# Mutating an antibody Fv against a DUF6471 domain-containing protein

The target is a DUF6471 domain-containing protein from Alphaproteobacteria.

Target sequence: MANALDMMANITVKGAWMAETEAAASTDTAEWQARAKNLLKAELKRRGVTYAQLVEKLAVIGVHETEPNIRNKIARGSFTAVFLLQVMAAIGAKELRID

Starting heavy chain (HC) and light chain (LC), each numbered sequentially: VH: QVQLQQSDAELVKPGASVKISCKASGYDTTFVDMHWVKQKPEQGLEWIGYILAYDDSTKYNEKFKGKATLTADKSSSTAYMQLNSLTSEDSAVYFCKMGAQLYWGQGTTLTVSS VL: DIVMTQSQKFMSTSLGNRVSVTCKASQNVKNNVAWFQQKPGQSPKTLIYSASNRFSGVPDRFTGSGSGTDFTLTINNVQSEDLAEYFCQQDYSKRLTFGGGTKLEIK

This is the structural model for those sequences.
């Protein structure tokens, strides 16, 4: 009896902790996705590169995309590090500012 | 604006070698494959190979191994193709391409004549 | 090697018409196809890259479509300056292969 109630209490507390932790990680992930989006958009803007121009520059290095797909990928901010590197290479960037 | 400028036309004798250049301007070519293509009338377009300036890696069409040697100079954004042991079958227009699909050089006419 | 086949070697049309040039790949090349225009004595000029993206400066009457194995270049409202040879190319394998070309005549 006491073991079952104690175990139920522990399960509930652990379950609440896990749910809160996942929610916090999800919120933190969304914030980092927004930062990634804004960083990449700012770099393109600083260089005067439109999405149409980026599609062409990516194709030069063999990355075949469409403008709608590029727009969506950047807007989500969940793009891969590989994609980020491809964009930097395509626009001739030697460094990326995060500040 | 991107430009690919190739070296001038060549008239050479059989057995000689020639080195054709392709200078890129308006783009950082470090991570771009520089392709070479042969065109003869009646035979269409034929891929020779590419070089990547980043690490000097190359890939060749088997038909051109031993015939063509591709090199690159990062500092000048220039790719080179050397053609060896020339015969009349090597008479053609040779193009460089920056990337696989977008930019063509103006072409270099090679005439191999006795 | 991936074979690119343009089954029509010659096509004839009239000014203002719509013409379609086809290209078939021997295997799936996704969207890794370009279309080029070449006039006599000139270097090839890119029209379409990545199967459907129009290169800068190319009139919007040129459109590319298809994916996988079947690709089409469509020229709407054909103009006299469109008298040229058109060929497709794949770069899916990085070993470039080209279609045999389609010569367009304008009557």
């Amino acid at each position: 009896m006491a073991n079952a109630l104690d175990m139920m209490a522990n399960i509930t507390v652990k379950g609440a902790w896990m749910a809160e932790t996942e929610a916090a990680a999800s919120t933190d992930t969304a914030e980092w996705q927004a930062r990634a989006k804004n960083l990449l958009k700012a770099e393109l803007k600083r260089r005067g590169v439109t999405y149409a121009q980026l599609v062409e520059k990516l194709a030069v290095i063999g990355v075949h995309e469409t403008e709608p797909n590029i727009r969506n990928k950047i807007a989500r901010g969940s793009f891969t590090a590989v994609f980020l590197l491809q964009v930097m290479a395509a626009i001739g960037a030697k460094e990326l500012r995060i500040d | 604006q991107v430009q690919l400028q190739q070296s001038d036309a060549e008239l050479v004798k059989p057995g000689a070698s020639v080195k054709i250049s392709c200078k890129a301007s308006g783009y950082d070519t470090t991570f771009v494959d520089m392709h070479w293509v042969k065109q003869k009338p009646e035979q269409g377009l034929e891929w020779i190979g590419y070089i990547l300036a980043y690490d000097d890696s190359t890939k060749y069409n088997e038909k051109f191994k031993g015939k063509a040697t591709l090199t690159a100079d990062k500092s000048s954004s220039t790719a080179y193709m050397q053609l060896n042991s020339l015969t009349s079958e090597d008479s053609a227009v040779y193009f460089c391409k920056m990337g696989a699909q977008l930019y063509w050089g103006q072409g270099t006419t090679l005439t191999v004549s006795s | 090697d991936i074979v690119m086949t343009q089954s029509q070697k010659f096509m004839s049309t009239s000014l203002g018409n719509r013409v379609s040039v086809t290209c078939k790949a021997s295997q799936n090349v996704k969207n890794n196809v370009a279309w080029f225009q070449q006039k006599p004595g000139q270097s090839p000029k890119t029209l379409i890259y990545s199967a459907s993206n129009r290169f800068s400066g190319v009139p919007d009457r040129f459109t590319g479509s298809g994916s996988g194995t079947d690709f089409t270049l469509t020229i709407n409202n054909v103009q006299s300056e469109d008298l040229a040879e058109y060929f497709c190319q794949q770069d899916y394998s990085k070993r470039l292969t080209f279609g045999g070309g389609t010569k367009l005549e304008i009557k």

All structures and outcomes here are computed predictions, and none has been tested by experiment.

## Trial 1: HC Tyr27 to Glu and LC Tyr49 to Met

HC Tyr27, in CDR-H1, rests on target Val60 and hydrogen bonds to the backbone of Lys57 and Ala90. LC Tyr49, a framework residue, lies against target Val55, Glu56 and Ala59 and bonds to the Glu56 backbone.

With Glu and Met in their places, predicted binding is greatly reduced. The complex cannot be modelled reliably, but losing two rings that cover helical surface is a plausible cause. The starting design remains the running best.

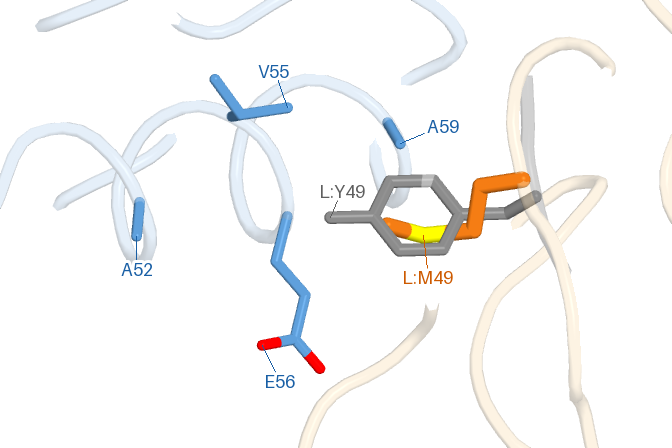
LC Tyr49 to Met, laid onto the earlier pose near target Ala52, Val55, Glu56 and Ala59, with the old side chain gray, the new one orange and target residues blue. These views use one predicted model apiece and draw its polar contacts as dashes; only those that persist from model to model count as bonds in the text.

## Trial 2: HC Tyr27 to Phe and HC Tyr103 to Ser

Phe removes the hydroxyl of HC Tyr27. Ser removes the ring of HC Tyr103, a CDR-H3 residue that touches target Val60 and hydrogen bonds to Glu56.

The variant is expected to be a weaker binder and is dropped. Its pose is uncertain. Ser is the more drastic change and may leave Val60 uncovered, though this pair cannot establish that.

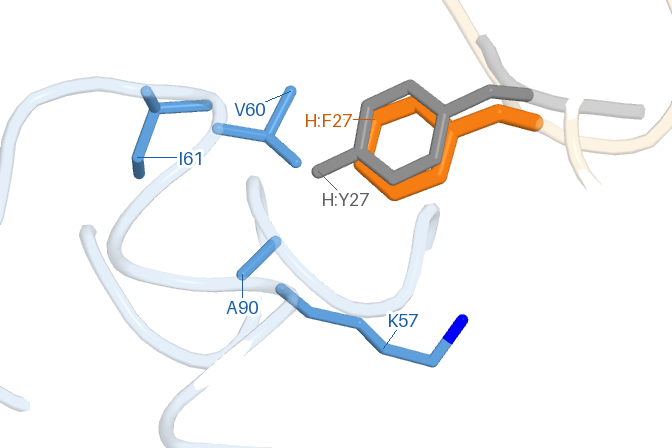
HC Tyr27 to Phe, with target Lys57, Val60, Ile61 and Ala90.

## Trial 3: HC Asp33 to Pro

HC Asp33, in CDR-H1, has no consistent contact with the target.

Predicted affinity rises with Pro, and the variant becomes the running best. Pro33 only grazes target Val60 and Ile61. HC Thr30 gains contact with target Lys94, while HC Tyr27 loses its bond to Ala90. Pro may help by stiffening the loop or by removing a charge beside a hydrophobic patch.

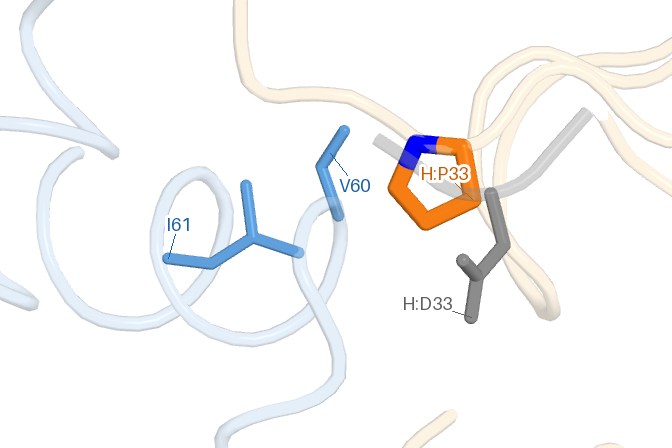
HC Asp33 to Pro, with target Val60 and Ile61.

## Trial 4: LC Asn32 to Tyr

LC Asn32, in CDR-L1, sits against His64 in a target loop.

Predicted binding is essentially unchanged with Tyr, so Asn stays. The ring touches the same histidine, and HC Thr30 loses contact with target Lys94. The extra bulk apparently finds no new surface to cover.

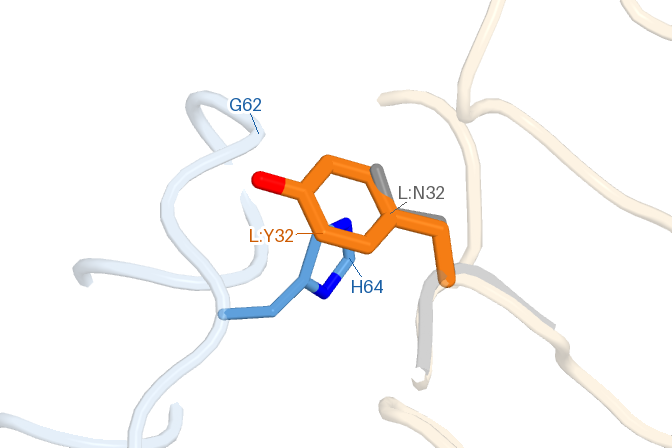
LC Asn32 to Tyr, with target Gly62 and His64.

## Trial 5: LC Phe55 to Arg

LC Phe55, in CDR-L2, leans on target Glu56. Arg offers a positive charge to this acidic neighbor.

The variant ranks about level with the running best and is not kept. Arg55 scarcely reaches Glu56 and forms no salt bridge. HC Tyr27 regains its bond to target Ala90, and HC Thr30 leaves Lys94. Opposite charges seem to offer little without the geometry to pair them.

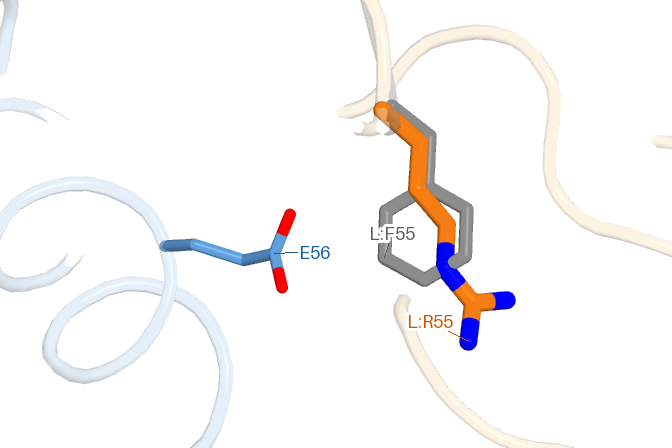
LC Phe55 to Arg, with target Glu56.

## Trial 6: HC Val32 to Ile and HC Gln101 to Tyr

Both mutations add bulk. HC Val32, in CDR-H1, touches target Val60, and HC Gln101, in CDR-H3, touches His64.

The modelled interaction gets much weaker, and neither is kept. No dependable pose emerges. Crowding is possible at either position.

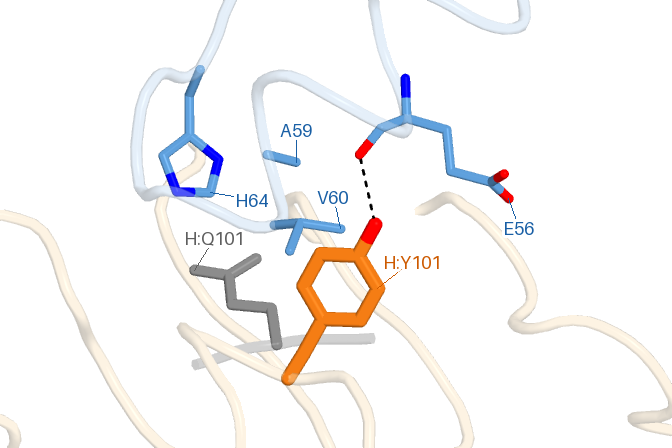
HC Gln101 to Tyr, with target Glu56, Ala59, Val60 and His64.

## Trial 7: HC Asp28 to Tyr and LC Ser50 to Leu

HC Asp28, in CDR-H1, touches target Gly92 and forms a salt bridge with Lys94. LC Ser50, in CDR-L2, contacts target His64 and hydrogen bonds to it.

Predicted affinity falls sharply, and the pair is discarded. Tyr28 finds no stable partner, while Leu50 touches His64 without bonding to it. HC Thr30, HC Gln101 and LC Tyr49 also lose contacts. New backbone bonds from HC Tyr27 and Thr29 to target Ala90 and Ala89 evidently do not compensate. The lost salt bridge is a likely cost, but it cannot be separated from the LC mutation.

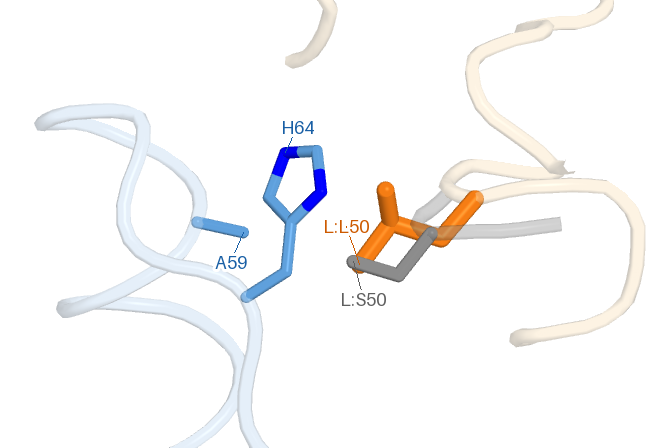
LC Ser50 to Leu, with target Ala59 and His64.

## Trial 8: LC Asn31 to Ser and LC Asp91 to Glu

LC Asn31, in CDR-L1, brushes target His64. LC Asp91, in CDR-L3, hydrogen bonds to it.

Predicted binding holds steady, and the running best stands. Ser31 remains a marginal contact and Glu91 keeps the hydrogen bond, suggesting that either length of acidic side chain can reach the histidine.

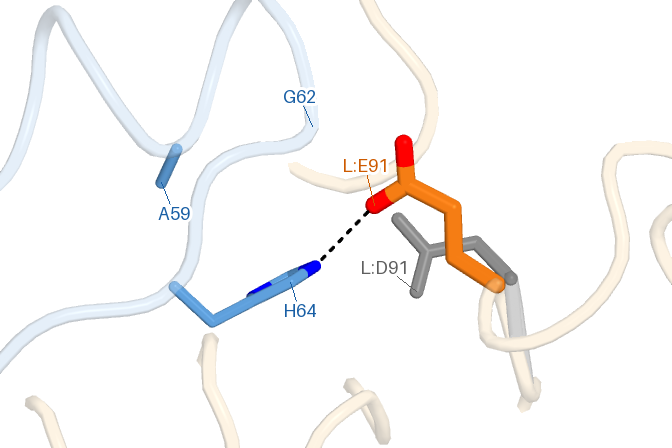
LC Asp91 to Glu, with target Ala59, Gly62 and His64.

## Trial 9: HC Leu102 to Ile and LC Ser50 to Arg

HC Leu102, in CDR-H3, lies across target Glu56, Ala59 and Val60, and Ile moves its branch nearer the backbone. Arg replaces the small LC Ser50 that bonds to target His64.

This design ranks worse and is set aside. Ile102 loses Glu56, whereas Arg50 preserves both the contact and the bond with His64. HC Tyr27 gains contacts, but HC Tyr103 no longer bonds to target Glu56, and HC Gln101 and Thr30 lose their partners. Either mutation could be disturbing the fit of CDR-H3.

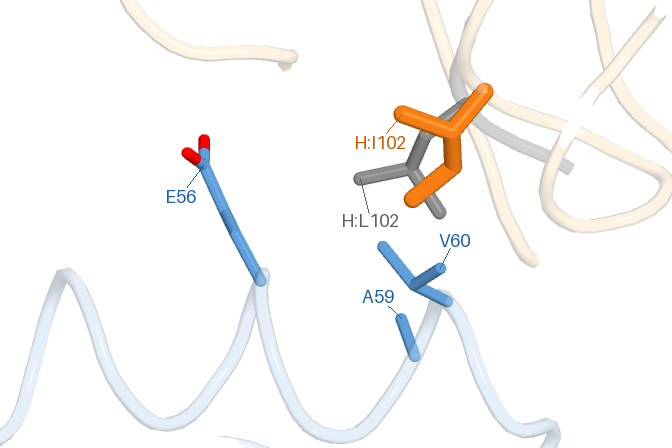
HC Leu102 to Ile, with target Glu56, Ala59 and Val60.

## Trial 10: HC Gly99 to Phe

HC Gly99, in CDR-H3, makes only glancing contact with target Val60.

With Phe, the design is expected to be a far weaker binder, so Gly stays. The model settles on no trustworthy pose. There may be no room for a ring, or the loop may need a backbone shape that Gly adopts most easily.

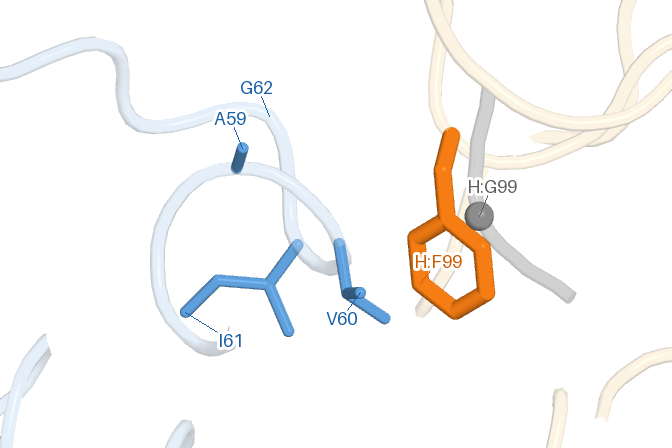
HC Gly99 to Phe, with target Ala59, Val60, Ile61 and Gly62.

## Trial 11: HC Leu102 to Val and HC Tyr103 to Phe

Val shortens HC Leu102 where it meets target Glu56, Ala59 and Val60. Phe takes the hydroxyl from HC Tyr103, which bonds to Glu56 and touches Val60.

Predicted affinity barely moves, and neither mutation is carried forward. Val102 reaches all three target residues, and Phe103 still covers Val60, while HC Thr30 slips off Lys94. The hydrogen bond at position 103 appears dispensable when the ring remains.

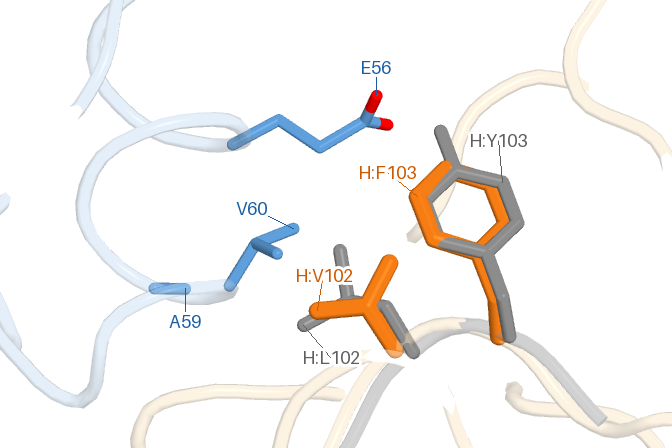
HC Leu102 to Val and HC Tyr103 to Phe, with target Glu56, Ala59 and Val60.

## Trial 12: LC Ser50 to Phe and LC Ser56 to His

Both mutations put rings into CDR-L2. LC Ser50 bonds to target His64, while LC Ser56 hardly meets target Glu56.

Predicted binding is improved, giving a new running best. Phe50 gives up the hydrogen bond but spreads over target Ala59, Gly62, Val63 and His64. His56 rests against target Glu56 and bonds to it through both backbone and side chain. HC Tyr27 gains contacts with target Lys57, Ile61 and Ala90, while HC Thr30, Gln101 and Tyr103 each lose an interaction.

Broader coverage by CDR-L2 probably explains the gain, although the share of each mutation is unknown. A flat ring may fit position 50 better than Leu or Arg, but those also came with other changes.

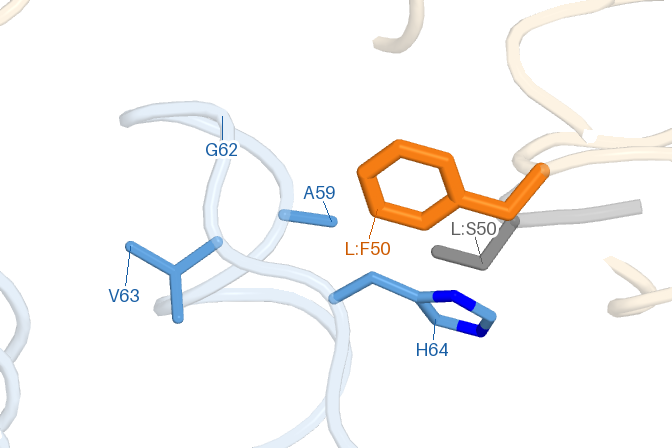
LC Ser50 to Phe, with target Ala59, Gly62, Val63 and His64.

## Trial 13: LC Tyr49 to Trp

In the running best, LC Tyr49 lies against target Glu56 and Ala59.

Trp makes the modelled interaction weaker and is not retained. The larger ring adds target Val55, HC Pro33 reaches Ile61, and HC Tyr103 bonds to Glu56 again. However, HC Tyr27 loses its hold on target Lys57, Ile61 and Ala90. Extra bulk on the LC may shift the binder at the expense of the HC.

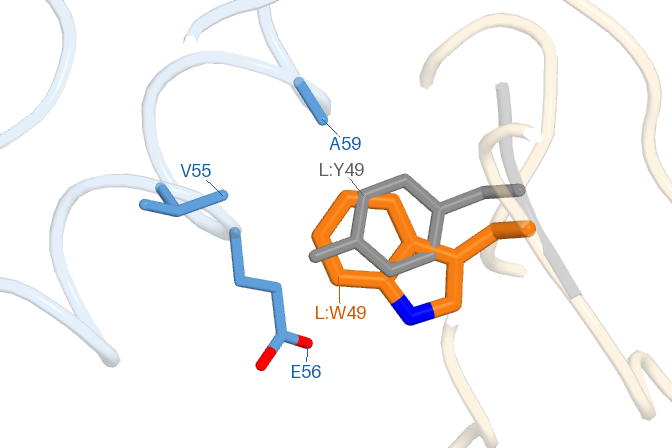
LC Tyr49 to Trp, with target Val55, Glu56 and Ala59.

## Trial 14: HC Tyr27 to Phe

HC Tyr27 now touches target Lys57, Val60, Ile61 and Ala90 and hydrogen bonds to the Lys57 backbone.

Phe on its own leaves predicted binding about the same, so the running best is unaltered. The bond and the Ile61 contact disappear, but the ring keeps its other partners. The hydroxyl seems to add little, which points toward HC Ser103 as the problem in trial 2, albeit in an earlier design.

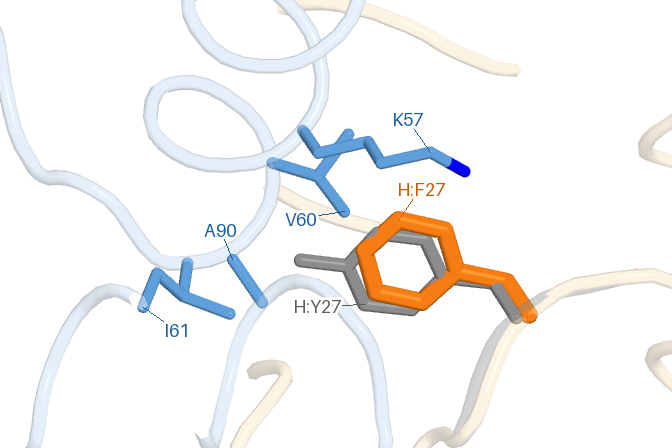
HC Tyr27 to Phe, with target Lys57, Val60, Ile61 and Ala90.

## Trial 15: HC Tyr27 to Phe and HC Leu102 to Gly

The same mutation of HC Tyr27 is paired with removal of the HC Leu102 side chain, which covers target Glu56, Ala59 and Val60.

The result is expected to be a stronger binder and takes over as the running best. Phe27 lies on target Lys57, Val60 and Ile61, and Gly102 only skims Val60. HC Val32 now reaches target Ile61, and HC Gln101 reaches Ala59. HC Met98 leaves Val60, and LC Asn31 trades a hydrogen bond to His64 for a packing contact.

Since Phe27 alone makes no clear difference, Gly102 probably drives the gain, possibly in concert with it. Shortening to Val brought no benefit in trial 11, so the advantage may lie in Gly's backbone freedom, which could let neighbors settle onto the helix.

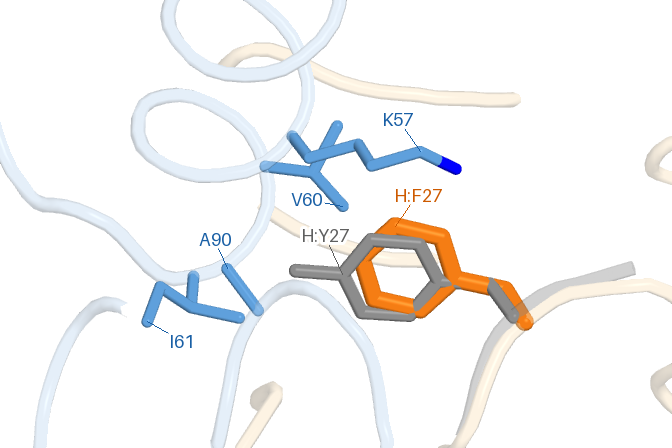
HC Tyr27 to Phe, with target Lys57, Val60, Ile61 and Ala90.

## Trial 16: HC Tyr103 to Arg and LC Phe55 to Leu

HC Tyr103 covers target Val60, and LC Phe55 rests on Glu56. Both lose their rings.

Predicted affinity drops steeply, and both original residues stay. The pose is too uncertain to assign contacts. Because LC position 55 tolerated Arg earlier, suspicion falls more on HC Arg103, which would put a charge beside hydrophobic Val60.

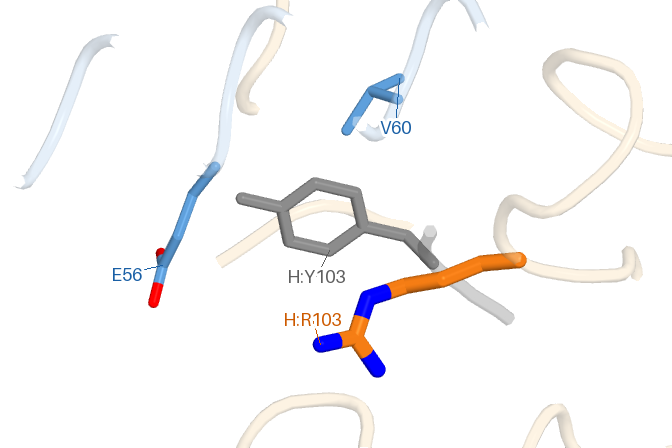
HC Tyr103 to Arg, with target Glu56 and Val60.

## Trial 17: LC Phe50 to Ser and LC His56 to Ser

These mutations restore the starting serines. LC Phe50 spans target Ala59, Val63 and His64, while LC His56 both touches and bonds to target Glu56.

The variant ranks far worse and is discarded. Ser50 hydrogen bonds to His64 and Ser56 maintains the bonds to Glu56, but the packing of both rings is gone. HC Gln101 and LC Asn31 lose contacts, while LC Asn32 and Phe55 gain them. With hydrogen bonds still present, the pair's value appears to come largely from the surface it covers.

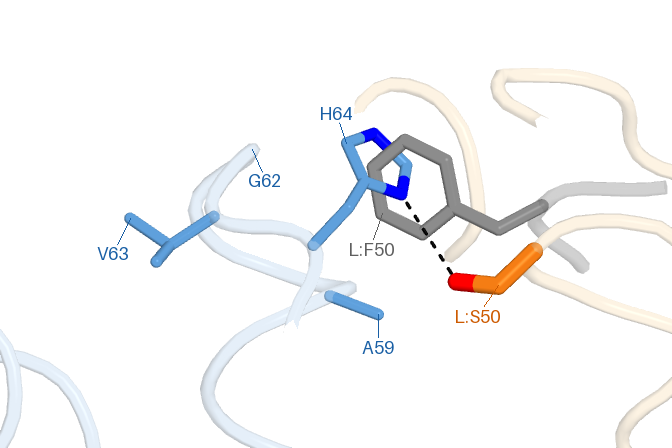
LC Phe50 to Ser, with target Ala59, Gly62, Val63 and His64.

## The overall best design

The design from trial 15 is the overall best, with a confidently modelled interface and much stronger predicted binding than the start. It carries HC Tyr27 to Phe, Asp33 to Pro and Leu102 to Gly, together with LC Ser50 to Phe and Ser56 to His.

Final sequences: VH: QVQLQQSDAELVKPGASVKISCKASGFDTTFVPMHWVKQKPEQGLEWIGYILAYDDSTKYNEKFKGKATLTADKSSSTAYMQLNSLTSEDSAVYFCKMGAQGYWGQGTTLTVSS VL: DIVMTQSQKFMSTSLGNRVSVTCKASQNVKNNVAWFQQKPGQSPKTLIYFASNRFHGVPDRFTGSGSGTDFTLTINNVQSEDLAEYFCQQDYSKRLTFGGGTKLEIK

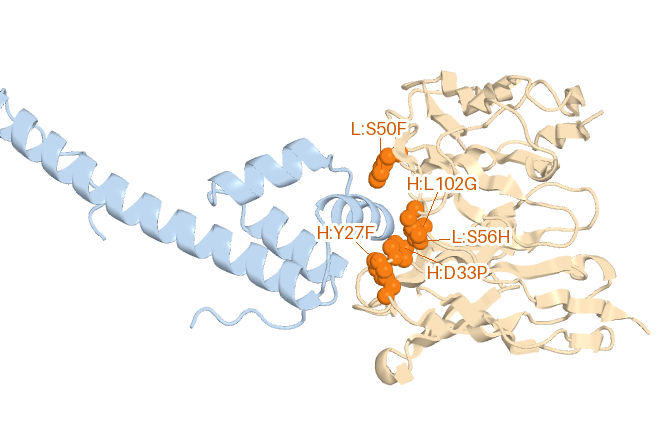
The whole final complex, with the target pale blue, the binder pale orange and side chains that differ from the start shown as orange spheres.

## What this target wants from a binder

The predictions favor nonpolar cover for the helical patch around target Val60 and Ile61. HC Phe27, Val32 and Tyr103 supply it, with HC Phe31 on nearby target Ala89. Tyr and Phe both appear acceptable at HC positions 27 and 103. Around these contacts, Pro is favored at HC position 33 and Gly at positions 99 and 102.

On the LC, the predictions favor Tyr49 along target Val55, Glu56 and Ala59, Phe50 across Ala59, Val63 and His64, and His56 against Glu56, with the last two supported only as a pair. At the other edge, they favor keeping acidic HC Asp28 opposite target Lys94, where HC Thr30 adds a hydrogen bond.

The clearest mutations to avoid are Phe at HC position 99 and Trp at LC position 49, each of which reduces predicted binding on its own. Evidence from paired mutations also argues against giving up the rings at HC positions 27 and 103 and LC position 49, losing the Lys94 salt bridge, or enlarging HC positions 32 and 101 together.